Designing an antibody Fv against a RelE/ParE family toxin

A tryptophan on a short strand near the N-terminus is the landmark of this site, which is otherwise mostly helical. It belongs to the target, a type II toxin-antitoxin system toxin of the RelE/ParE family from Pseudomonadota. All structures and outcomes here are computed by a model, and none is measured.

Target sequence: MRIEWSDEAQLDLVDIQSWIEQSNPRAAETLRAAIASGVGRLSQAPHAFPQGRVVGTREYVVHPNYILIYSIDATVVTVLRLLHARRQYP

Starting Fv: VH: EVQLVESGGGLVQPGGSLRLSCAASGFTLRNYWMHWVRQAPGKGLEWVASINLVLGFISYADSVKGRFTISADTSKNTAYLQMNSLRAEDTAVYYCARGLDTSIYAGYAMAYWGQGTLVTVSS VL: DIQMTQSPSSLSASVGDRVTITCRASQSIKSYLAWYQQKPGKAPKLLIYSASSLQSGVPSRFSGSRSGTDFTLTISSLQPEDFATYYCQQSFYPPLTFGQGTKVEIK

The two are predicted to dock like this:
């Protein structure tokens, strides 16, 4: 299935990447690679991960400290948020 | 070596459509941020759209949302900008650009540019 | 949206002069700022990325620096080939935005 990111999720990624990269560029690249791999898994098996805390969403722990929040439509998977695991959500 | 070649510009009437192409060579387009940036005659640079196929990112400037569509064909190593409902203010040289080689910096810095293709929207 | 305010809009300088161009972001962009050089009829060329990192093939007389949301491009000794228009661009997140440009002219 095709993957899209909401504007808010794109900002989430940039904020997280820039925050980590200030002190640990290698960890930032490792996280980017984990997210890219996880997006590939979502494209292939979008129903494989648990239903989320918000109705109509699913949650995928893409990295020990980070969760993708996403929704599934007929032909498209939309990444709605990328959050640190300790961040309050909703 | 990295090369980007734009094509598809020309003269079109308001309300018309054009599709721009950006043929990439020397790298695998799928792995990089690709951008379209335009420059109206005598004016500065204005970002238009960006795509990253691996992450599934697509974003547009507000001035073109709903009218323009960025896409890519990995089998042809080519990015596209479909421009619909063209207006006089869309008259510009359109550049395609590739993000920096490293994903560490989010790819929004534009390291390689094509030579541009002119789009003129005029009655 | 992040606005980039670039100054001056133009300047006149002589070969050998030290030239500084400034760019201010309307909010934090951390170090995600790029500088471009553009000559008439040509595509922009990346000079500096991440505020202070020199792009490959760019002469060492070009340098960039950051202080908070204020960014500076410096040309330590202006050469004839450096007469051009310079743009800053925030490379932090969309919408990606450019400064209005600084034209560097022969005095």
């Amino acid at each position: 299935m095709r993957i899209e990111w909401s504007d808010e999720a794109q900002l989430d990624l940039v904020d997280i990447q820039s925050w980590i990269e200030q002190s640990n560029p290698r960890a930032a690249e490792t996280l980017r690679a984990a997210i890219a791999s996880g997006v590939g898994r979502l494209s292939q098996a979008p129903h494989a991960f648990p239903q989320g805390r918000v109705v109509g969403t699913r949650e995928y722990v893409v990295h020990p400290n980070y969760i993708l929040i996403y929704s599934i439509d007929a032909t498209v998977v939309t990444v709605l948020r990328l959050l640190h695991a300790r961040r309050q959500y909703p | 070596e990295v090369q980007l070649v734009e094509s598809g510009g020309g003269l079109v009437q308001p309300g018309g459509s054009l599709r721009l192409s950006c043929a990439a060579s020397g790298f695998t387009l799928r792995n990089y941020w690709m951008h379209w940036v335009r420059q109206a005659p005598g004016k500065g640079l204005e970002w238009v759209a960006s795509i990253n196929l691996v992450l599934g990112f697509i974003s547009y400037a507000d001035s073109v949302k709903g009218r323009f569509t960025i896409s890519a064909d990995t089998s042809k190593n080519t990015a596209y900008l479909q421009m619909n409902s063209l207006r006089a203010e869309d008259t510009a040289v359109y550049y395609c650009a590739r993000g920096l080689d490293t994903s560490i910096y989010a790819g929004y810095a534009m390291a390689y540019w094509g030579q541009g293709t002119l789009v003129t929207v005029s009655s | 949206d992040i606005q980039m305010t670039q100054s001056p809009s133009s300047l006149s300088a002589s070969v050998g002069d030290r030239v500084t161009i400034t760019c201010r972001a309307s909010q934090s962009i951390k170090s995600y700022l790029a500088w471009y050089q553009q000559k008439p009829g040509k595509a922009p060329k990346l000079l500096i990325y991440s505020a202070s990192s020199l792009q490959s093939g760019v002469p060492s007389r070009f340098s960039g620096s950051r202080s908070g949301t204020d960014f500076t491009l410096t040309i330590s000794s202006l050469q004839p080939e450096d007469f051009a228009t310079y743009y800053c661009q925030q490379s932090f997140y969309p919408p990606l935005t450019f400064g209005q440009g600084t034209k560097v002219e022969i005095k």

Numbering runs sequentially along each chain. Binder residues carry the prefix VH or VL, and residues without a prefix belong to the target.

In the starting model, CDR-H2 sits by the strand: VH L55 makes a backbone hydrogen bond to W5, VH F57 rests against W5, Q10 and L13, and VH V54 and VH L55 touch A36. In CDR-H3, VH Y105 meets E21. The light chain follows a helix, with VL Y93 on L11, VL F92 on V14, and VL Y32 and VL K30 at S18. Each round makes its substitutions in the best design so far and is compared with that design.

Round 1. What does VH F57->Q + VL Y32->H do? Result: The variant is a poorer predicted binder and is set aside. The phenylalanine in CDR-H2 covers W5, Q10 and L13, and the tyrosine in CDR-L1 lies against S18. With both replaced, the model cannot place the Fv reliably. A polar glutamine may be a weak partner for tryptophan and leucine, but the histidine could also be responsible.

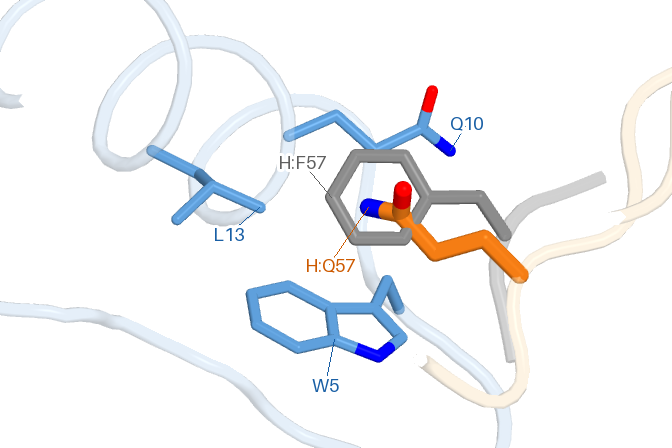
VH F57->Q beside W5, Q10 and L13, with the old side chain in gray, the new one in orange and target residues in blue. These views use one predicted model apiece and draw its polar contacts as dashes; the text goes by what most predictions agree on, which may be fewer bonds.

Round 2. How does VL Y32->L + VL P94->I fare? Result: The pair is predicted to be deleterious, so the starting design stays. Again no dependable pose emerges. Leucine removes the ring at S18, while isoleucine replaces a CDR-L3 proline that only grazes Q10 but may shape its loop. Both rounds so far remove VL Y32, which suggests that it matters, though neither tests it alone.

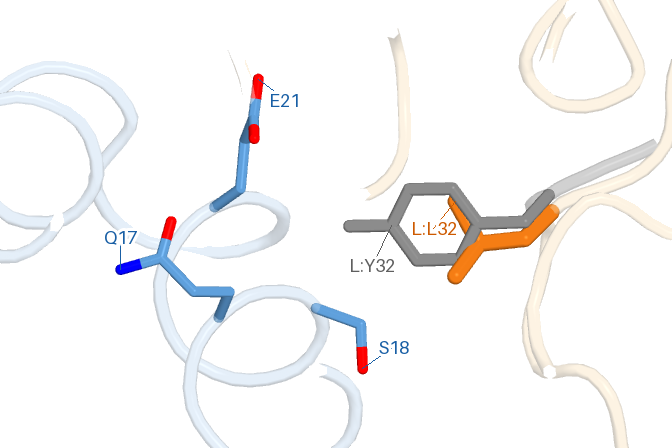
VL Y32->L, shown with Q17, S18 and E21.

Round 3. What follows from VH G56->W + VH S103->Q? Result: This is a better predicted binder, and both substitutions are carried forward. The glycine in CDR-H2 hardly reaches the strand, whereas tryptophan spreads over R2 and I3 there and over V39 and S43 on a helix. A broad ring suits such a patch of aliphatic surface. VH Q103 in CDR-H3 only brushes E29, so the tryptophan is the more visible change, but the two are not separated.

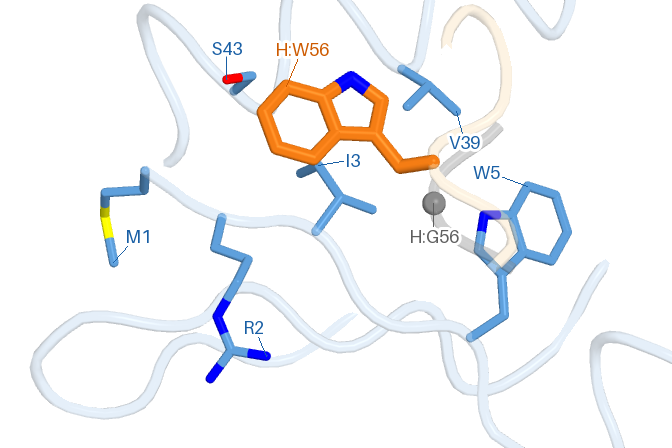
VH G56->W among M1, R2, I3, W5, V39 and S43.

Round 4. What happens with VH W56->G + VL Y93->R? Result: The combination is predicted to be neutral and is not adopted. Glycine gives up the patch around I3 and V39. In CDR-L3, arginine keeps the tyrosine's contact with L11, adds V14 and forms a salt bridge with D15, and the backbone of VH I58 gains a hydrogen bond to Q10. These gains may offset the lost ring, or the ring may be worth less than it looks.

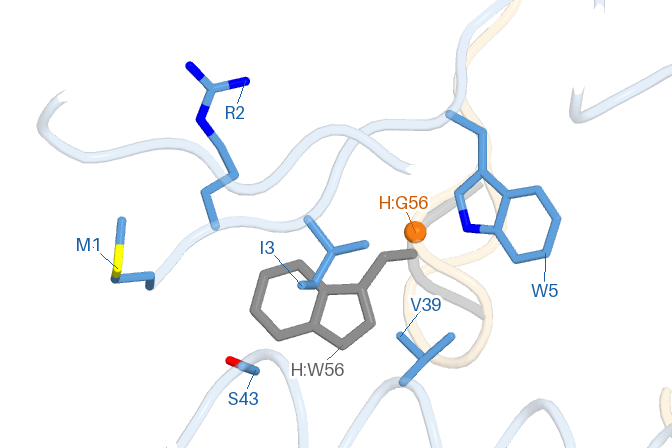
VH W56->G, with M1, R2, I3, W5, V39 and S43 drawn.

Round 5. And VH W56->G + VH T102->S? Result: Predicted binding is about the same, and the round 3 design remains in place. The tryptophan's contacts disappear again. Serine, like the threonine before it, stays at the fringe near R32, and VL Y93 picks up V14. With so little visible compensation, this round casts doubt on crediting round 3 to the tryptophan alone.

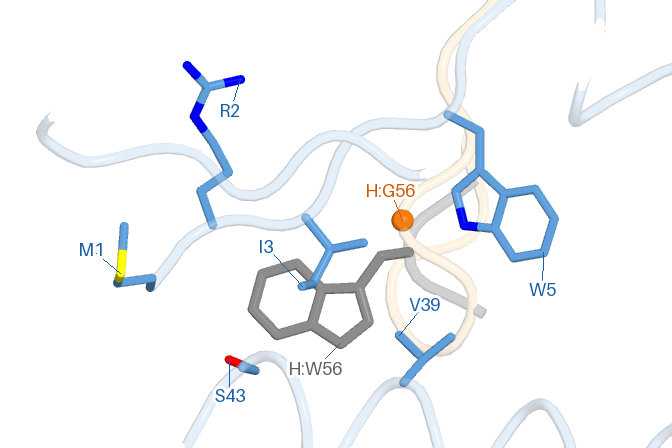
VH W56->G against the strand residues R2, I3 and W5, together with M1, V39 and S43.

Round 6. What is the effect of VH Q103->Y + VH Y105->N? Result: These CDR-H3 substitutions are predicted to be neutral, and neither is kept. The new tyrosine only skims E21, P25 and E29. VH Y105, which lies on Q17 in the current model, gives way to an asparagine whose backbone hydrogen bonds to E21. One modest contact seems to be traded for another.

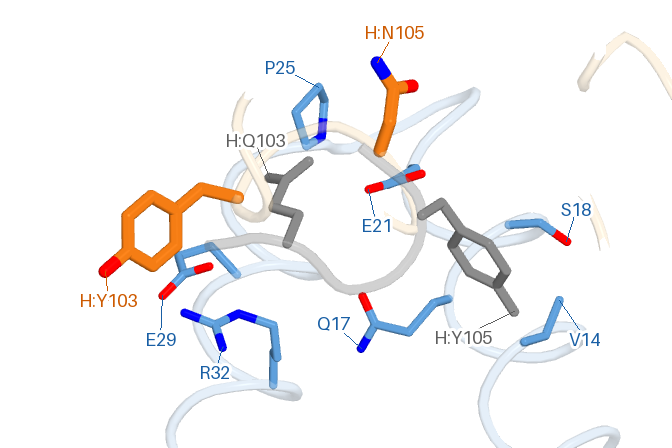
VH Y105->N and VH Q103->Y near V14, Q17, S18, E21, P25, E29 and R32.

Round 7. How does VH N52->D + VH V54->D + VL Y93->F turn out? Result: The trio is predicted to be beneficial and gives the new best design so far. VH N52 has no lasting contact, but aspartate there forms a salt bridge with R32, and VH L55 now also leans on that arginine. VH D54 largely loses the valine's contact with A36. Phenylalanine extends VL position 93 from L11 to Q10 and V14, a mostly nonpolar stretch that suits a ring without a hydroxyl. Charge pairing and packing could both contribute.

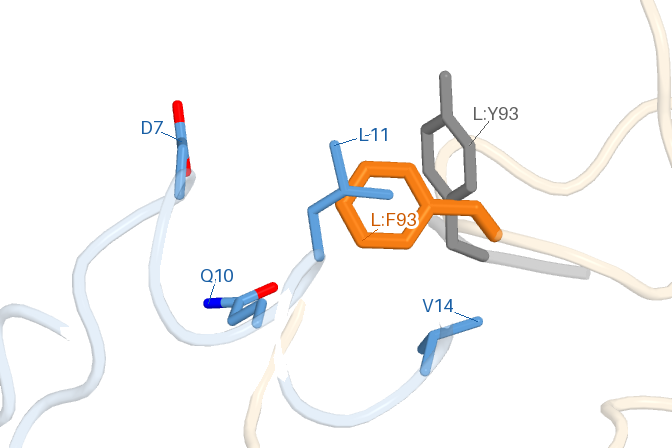
VL Y93->F next to D7, Q10, L11 and V14.

Round 8. What comes of VH L53->I + VH F57->L? Result: A better predicted binder emerges, and both substitutions stay. Neither residue at VH position 53 holds a contact with the target. VH L57 keeps W5 and Q10 but loses L13, so the contacts do not explain the gain. They do show that an aliphatic side chain can take the ring's place beside W5.

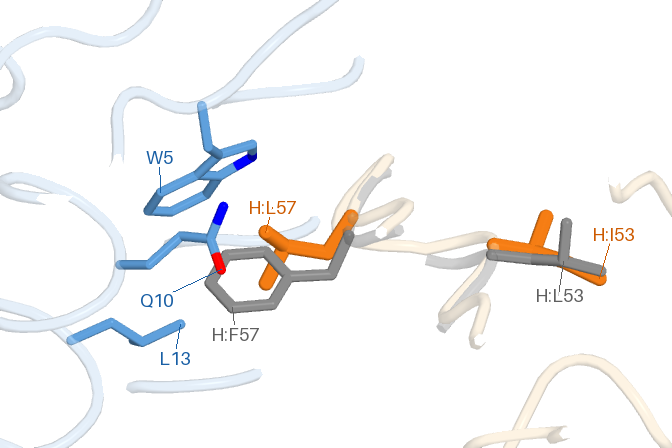
VH F57->L and VH L53->I, shown with W5, Q10 and L13.

Round 9. What does VH L57->Y + VH S59->D bring? Result: The variant is a much poorer predicted binder and is dropped. Tyrosine still touches W5 and Q10 and even adds a hydrogen bond to Q10. Aspartate, like serine, scarcely reaches Q10, and VH W56 loses R2. The bulkier polar ring may disturb CDR-H2, or the added charge may be unwelcome. Either way, an extra hydrogen bond does not guarantee a better prediction.

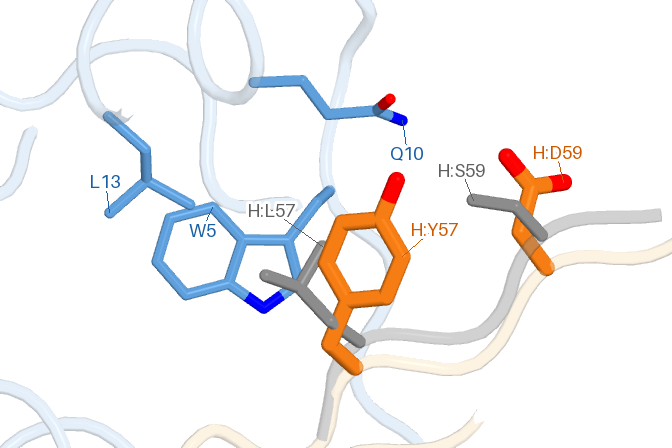
VH L57->Y and VH S59->D beside W5, Q10 and L13.

Round 10. What about VH L55->E alone? Result: It is predicted to be strongly deleterious and is rejected. The leucine nestles against R32, I35 and A36 while its backbone hydrogen bonds to W5. With glutamate, the model finds no trustworthy pose. A carboxylate probably pays heavily for being shielded from water by isoleucine and alanine, even with an arginine nearby.

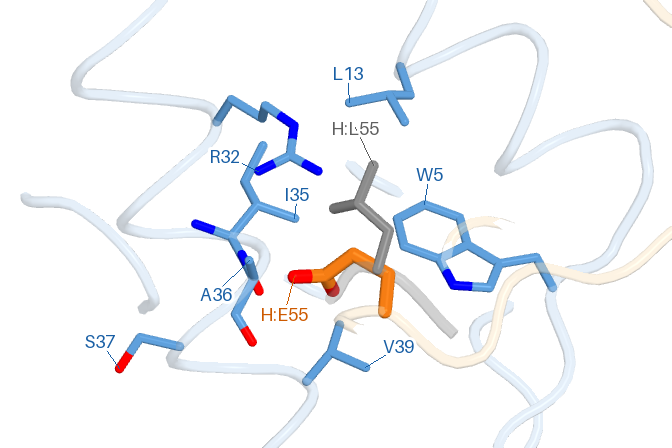
VH L55->E laid onto the earlier design's pose, with W5, L13, R32, I35, A36, S37 and V39.

Round 11. How does VH S59->L fare? Result: This single substitution gives a poorer predicted binder, so serine stays. Leucine presses against Q10, which serine hardly touches, yet the added contact brings no benefit. A nonpolar group may be a poor neighbor for the glutamine's amide. Together with round 9, this suggests keeping the position small and uncharged.

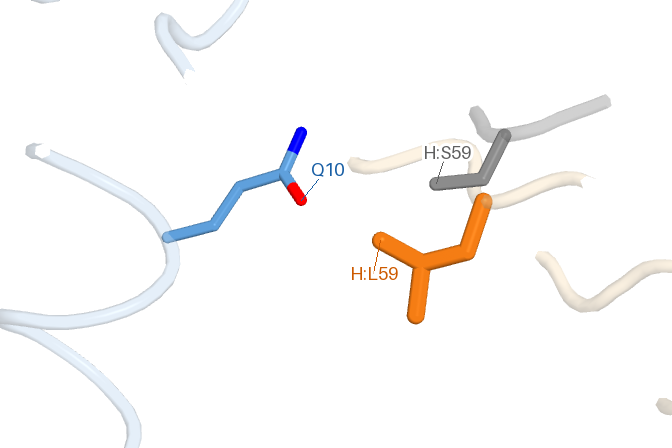
VH S59->L next to Q10.

Round 12. What happens with VH I104->Y + VH Y105->H? Result: The pair is predicted to be beneficial and is carried forward. The isoleucine has no stable contact, whereas tyrosine lies along L13, V14 and Q17. At VH position 105, histidine retains the contacts with Q17, S18 and E21, exchanges A28 for V14, and hydrogen bonds to E21. The backbone of VH T102 also bonds to R32. A large ring beside a smaller polar one plausibly matches this helix, which turns from nonpolar to polar along its length.

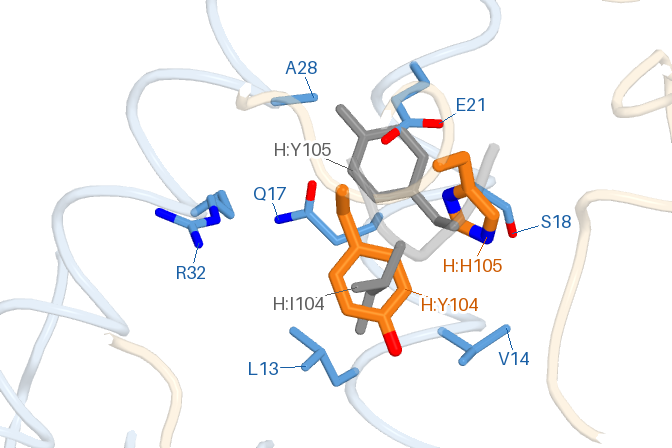
VH Y105->H and VH I104->Y with L13, V14, Q17, S18, E21, A28 and R32.

Round 13. What is the effect of VH Y108->K? Result: The variant is a better predicted binder and becomes the best design so far. Neither side chain at this CDR-H3 position keeps a contact with the target, so the effect appears indirect. The backbones of VH Y104 and VH A106 gain hydrogen bonds to E21, and VH H105 switches a hydrogen bond from E21 to the backbone of V14. The bond from VH T102 to R32 is lost, as is the packing of VL K30 on S18. Lysine may let the loop settle more favorably around E21.

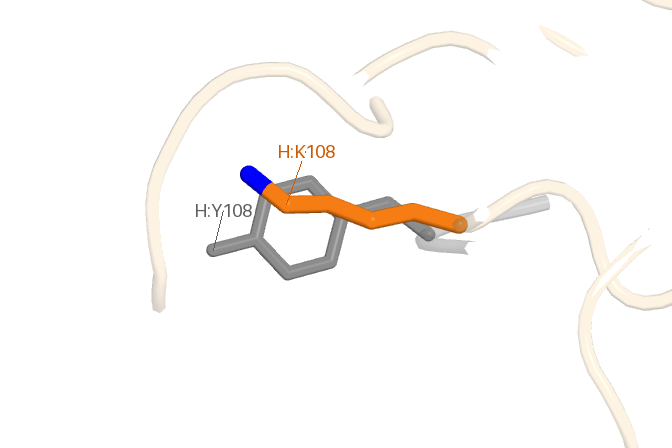
VH Y108->K, with no target residue close enough to be drawn.

Round 14. What follows from VH L55->I + VH A106->I? Result: The predicted effect is strongly deleterious, and both are discarded. VH I55 keeps the backbone bond to W5 and the contacts with I35 and A36, but packs against W5 in place of R32. VH I106 keeps its backbone bond to E21. Elsewhere, VH D54 gains R32 as a salt bridge partner and touches A36, VH W56 loses R2, and both VH D101 and VH T102 lose their interactions with E29. Branching close to the backbone could strain either loop.

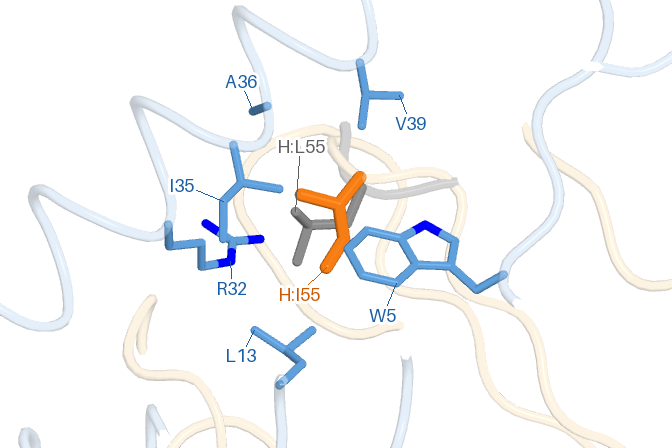
VH L55->I among W5, L13, R32, I35, A36 and V39.

Round 15. How does VL K30->Q + VL Y32->P + VL F93->A turn out? Result: This is a far poorer predicted binder and is not kept. The Fv adopts a different pose. VL Q30 and VL P32 land on L11, away from their predecessors' places near S18, and VL A93 only grazes S18 and W19. The tyrosine's hydrogen bond to E21 is gone, along with the phenylalanine's cover of L11 and V14. Removing two rings probably loosens the light chain's hold on the helix, though no single substitution can be blamed.

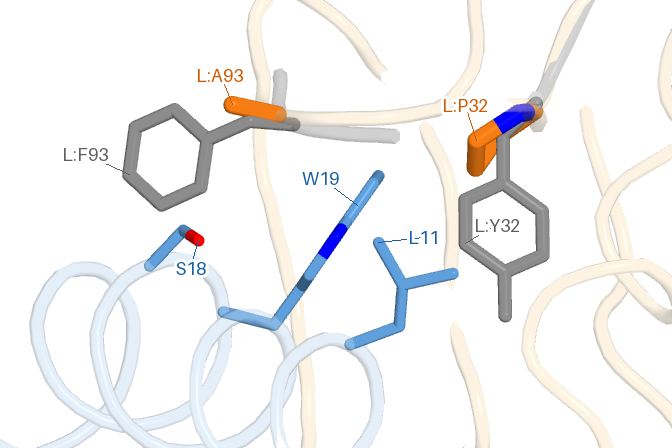
VL Y32->P and VL F93->A with L11, S18 and W19, the old binder laid onto the new pose.

Round 16. What comes of VH L55->I + VH Y104->S? Result: The pair is predicted to be deleterious, leaving the best design so far unchanged. Serine gives up the tyrosine's packing on L13, V14 and Q17 and its backbone bond to E21. VH I55 shifts as in round 14, again with VH D54 pairing with R32 and the R2 and E29 contacts lost. New contacts from VL K30 to D15 and from VL F92 to L11 do not make up the difference. The repeated pattern hints that leucine's shape matters, although isoleucine is not tested alone.

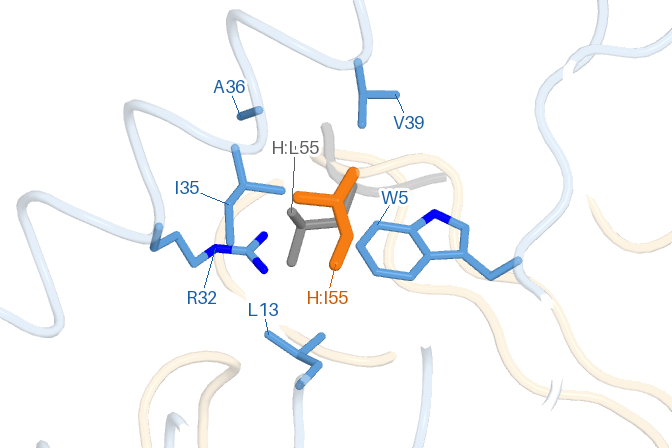
VH L55->I, drawn with W5, L13, R32, I35, A36 and V39.

Round 17. What does VH N31->D + VH L55->Y + VL K30->L do? Result: The variant is a much poorer predicted binder and is set aside. No reliable pose is found. VH N31 in CDR-H1 only brushes R32, and VL K30 only brushes S18 and Q22, so the well-packed leucine is the likeliest loss. Tyrosine may be too large for its niche, but the other two substitutions cannot be cleared.

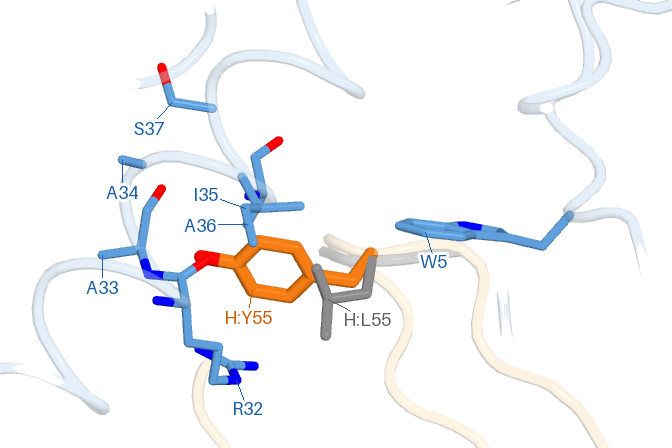
VH L55->Y laid onto the earlier design's pose, with W5, R32, A33, A34, I35, A36 and S37.

The best design overall comes from round 13. It is a far better predicted binder than the start, and its interface is modelled with confidence. It carries VH N52->D + VH L53->I + VH V54->D + VH G56->W + VH F57->L + VH S103->Q + VH I104->Y + VH Y105->H + VH Y108->K + VL Y93->F.

Final Fv: VH: EVQLVESGGGLVQPGGSLRLSCAASGFTLRNYWMHWVRQAPGKGLEWVASIDIDLWLISYADSVKGRFTISADTSKNTAYLQMNSLRAEDTAVYYCARGLDTQYHAGKAMAYWGQGTLVTVSS VL: DIQMTQSPSSLSASVGDRVTITCRASQSIKSYLAWYQQKPGKAPKLLIYSASSLQSGVPSRFSGSRSGTDFTLTISSLQPEDFATYYCQQSFFPPLTFGQGTKVEIK

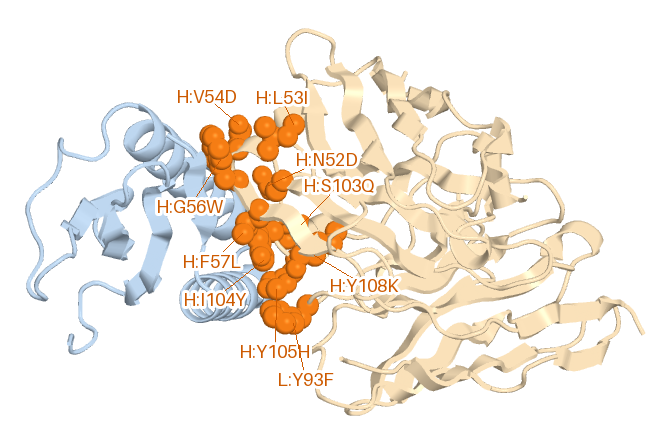
The whole final complex, with the target in pale blue, the binder in pale orange and side chains that differ from the start as orange spheres.

What does this target want from a binder? Around W5, I35 and A36, the predictions favor nonpolar CDR-H2 side chains of the right shape: leucine at VH 55, with its backbone bonded to W5, and leucine at VH 57. An aspartate at VH 52 pairs with R32. Tryptophan at VH 56 covers I3 and V39, though designs without it fare about as well.

Along the helix from L11 to E21, the predictions favor rings: VL F92 and VL F93 at the nonpolar end, VH Y104 over L13 and V14, and VH H105 and VL Y32 toward S18 and E21. E21 takes hydrogen bonds from the CDR-H3 backbone, an arrangement that lysine at VH 108 seems to support from a distance. Near E29, VH T102 supplies a hydrogen bond and VH Q103 packs, while VH D101 remains an unresolved like-charge neighbor.

The predictions argue most clearly against glutamate at VH 55 and leucine at VH 59. On evidence from combined substitutions only, they also discourage other replacements of VH L55, polar side chains at VH 57, and stripping the rings from VL 32 or VH 104.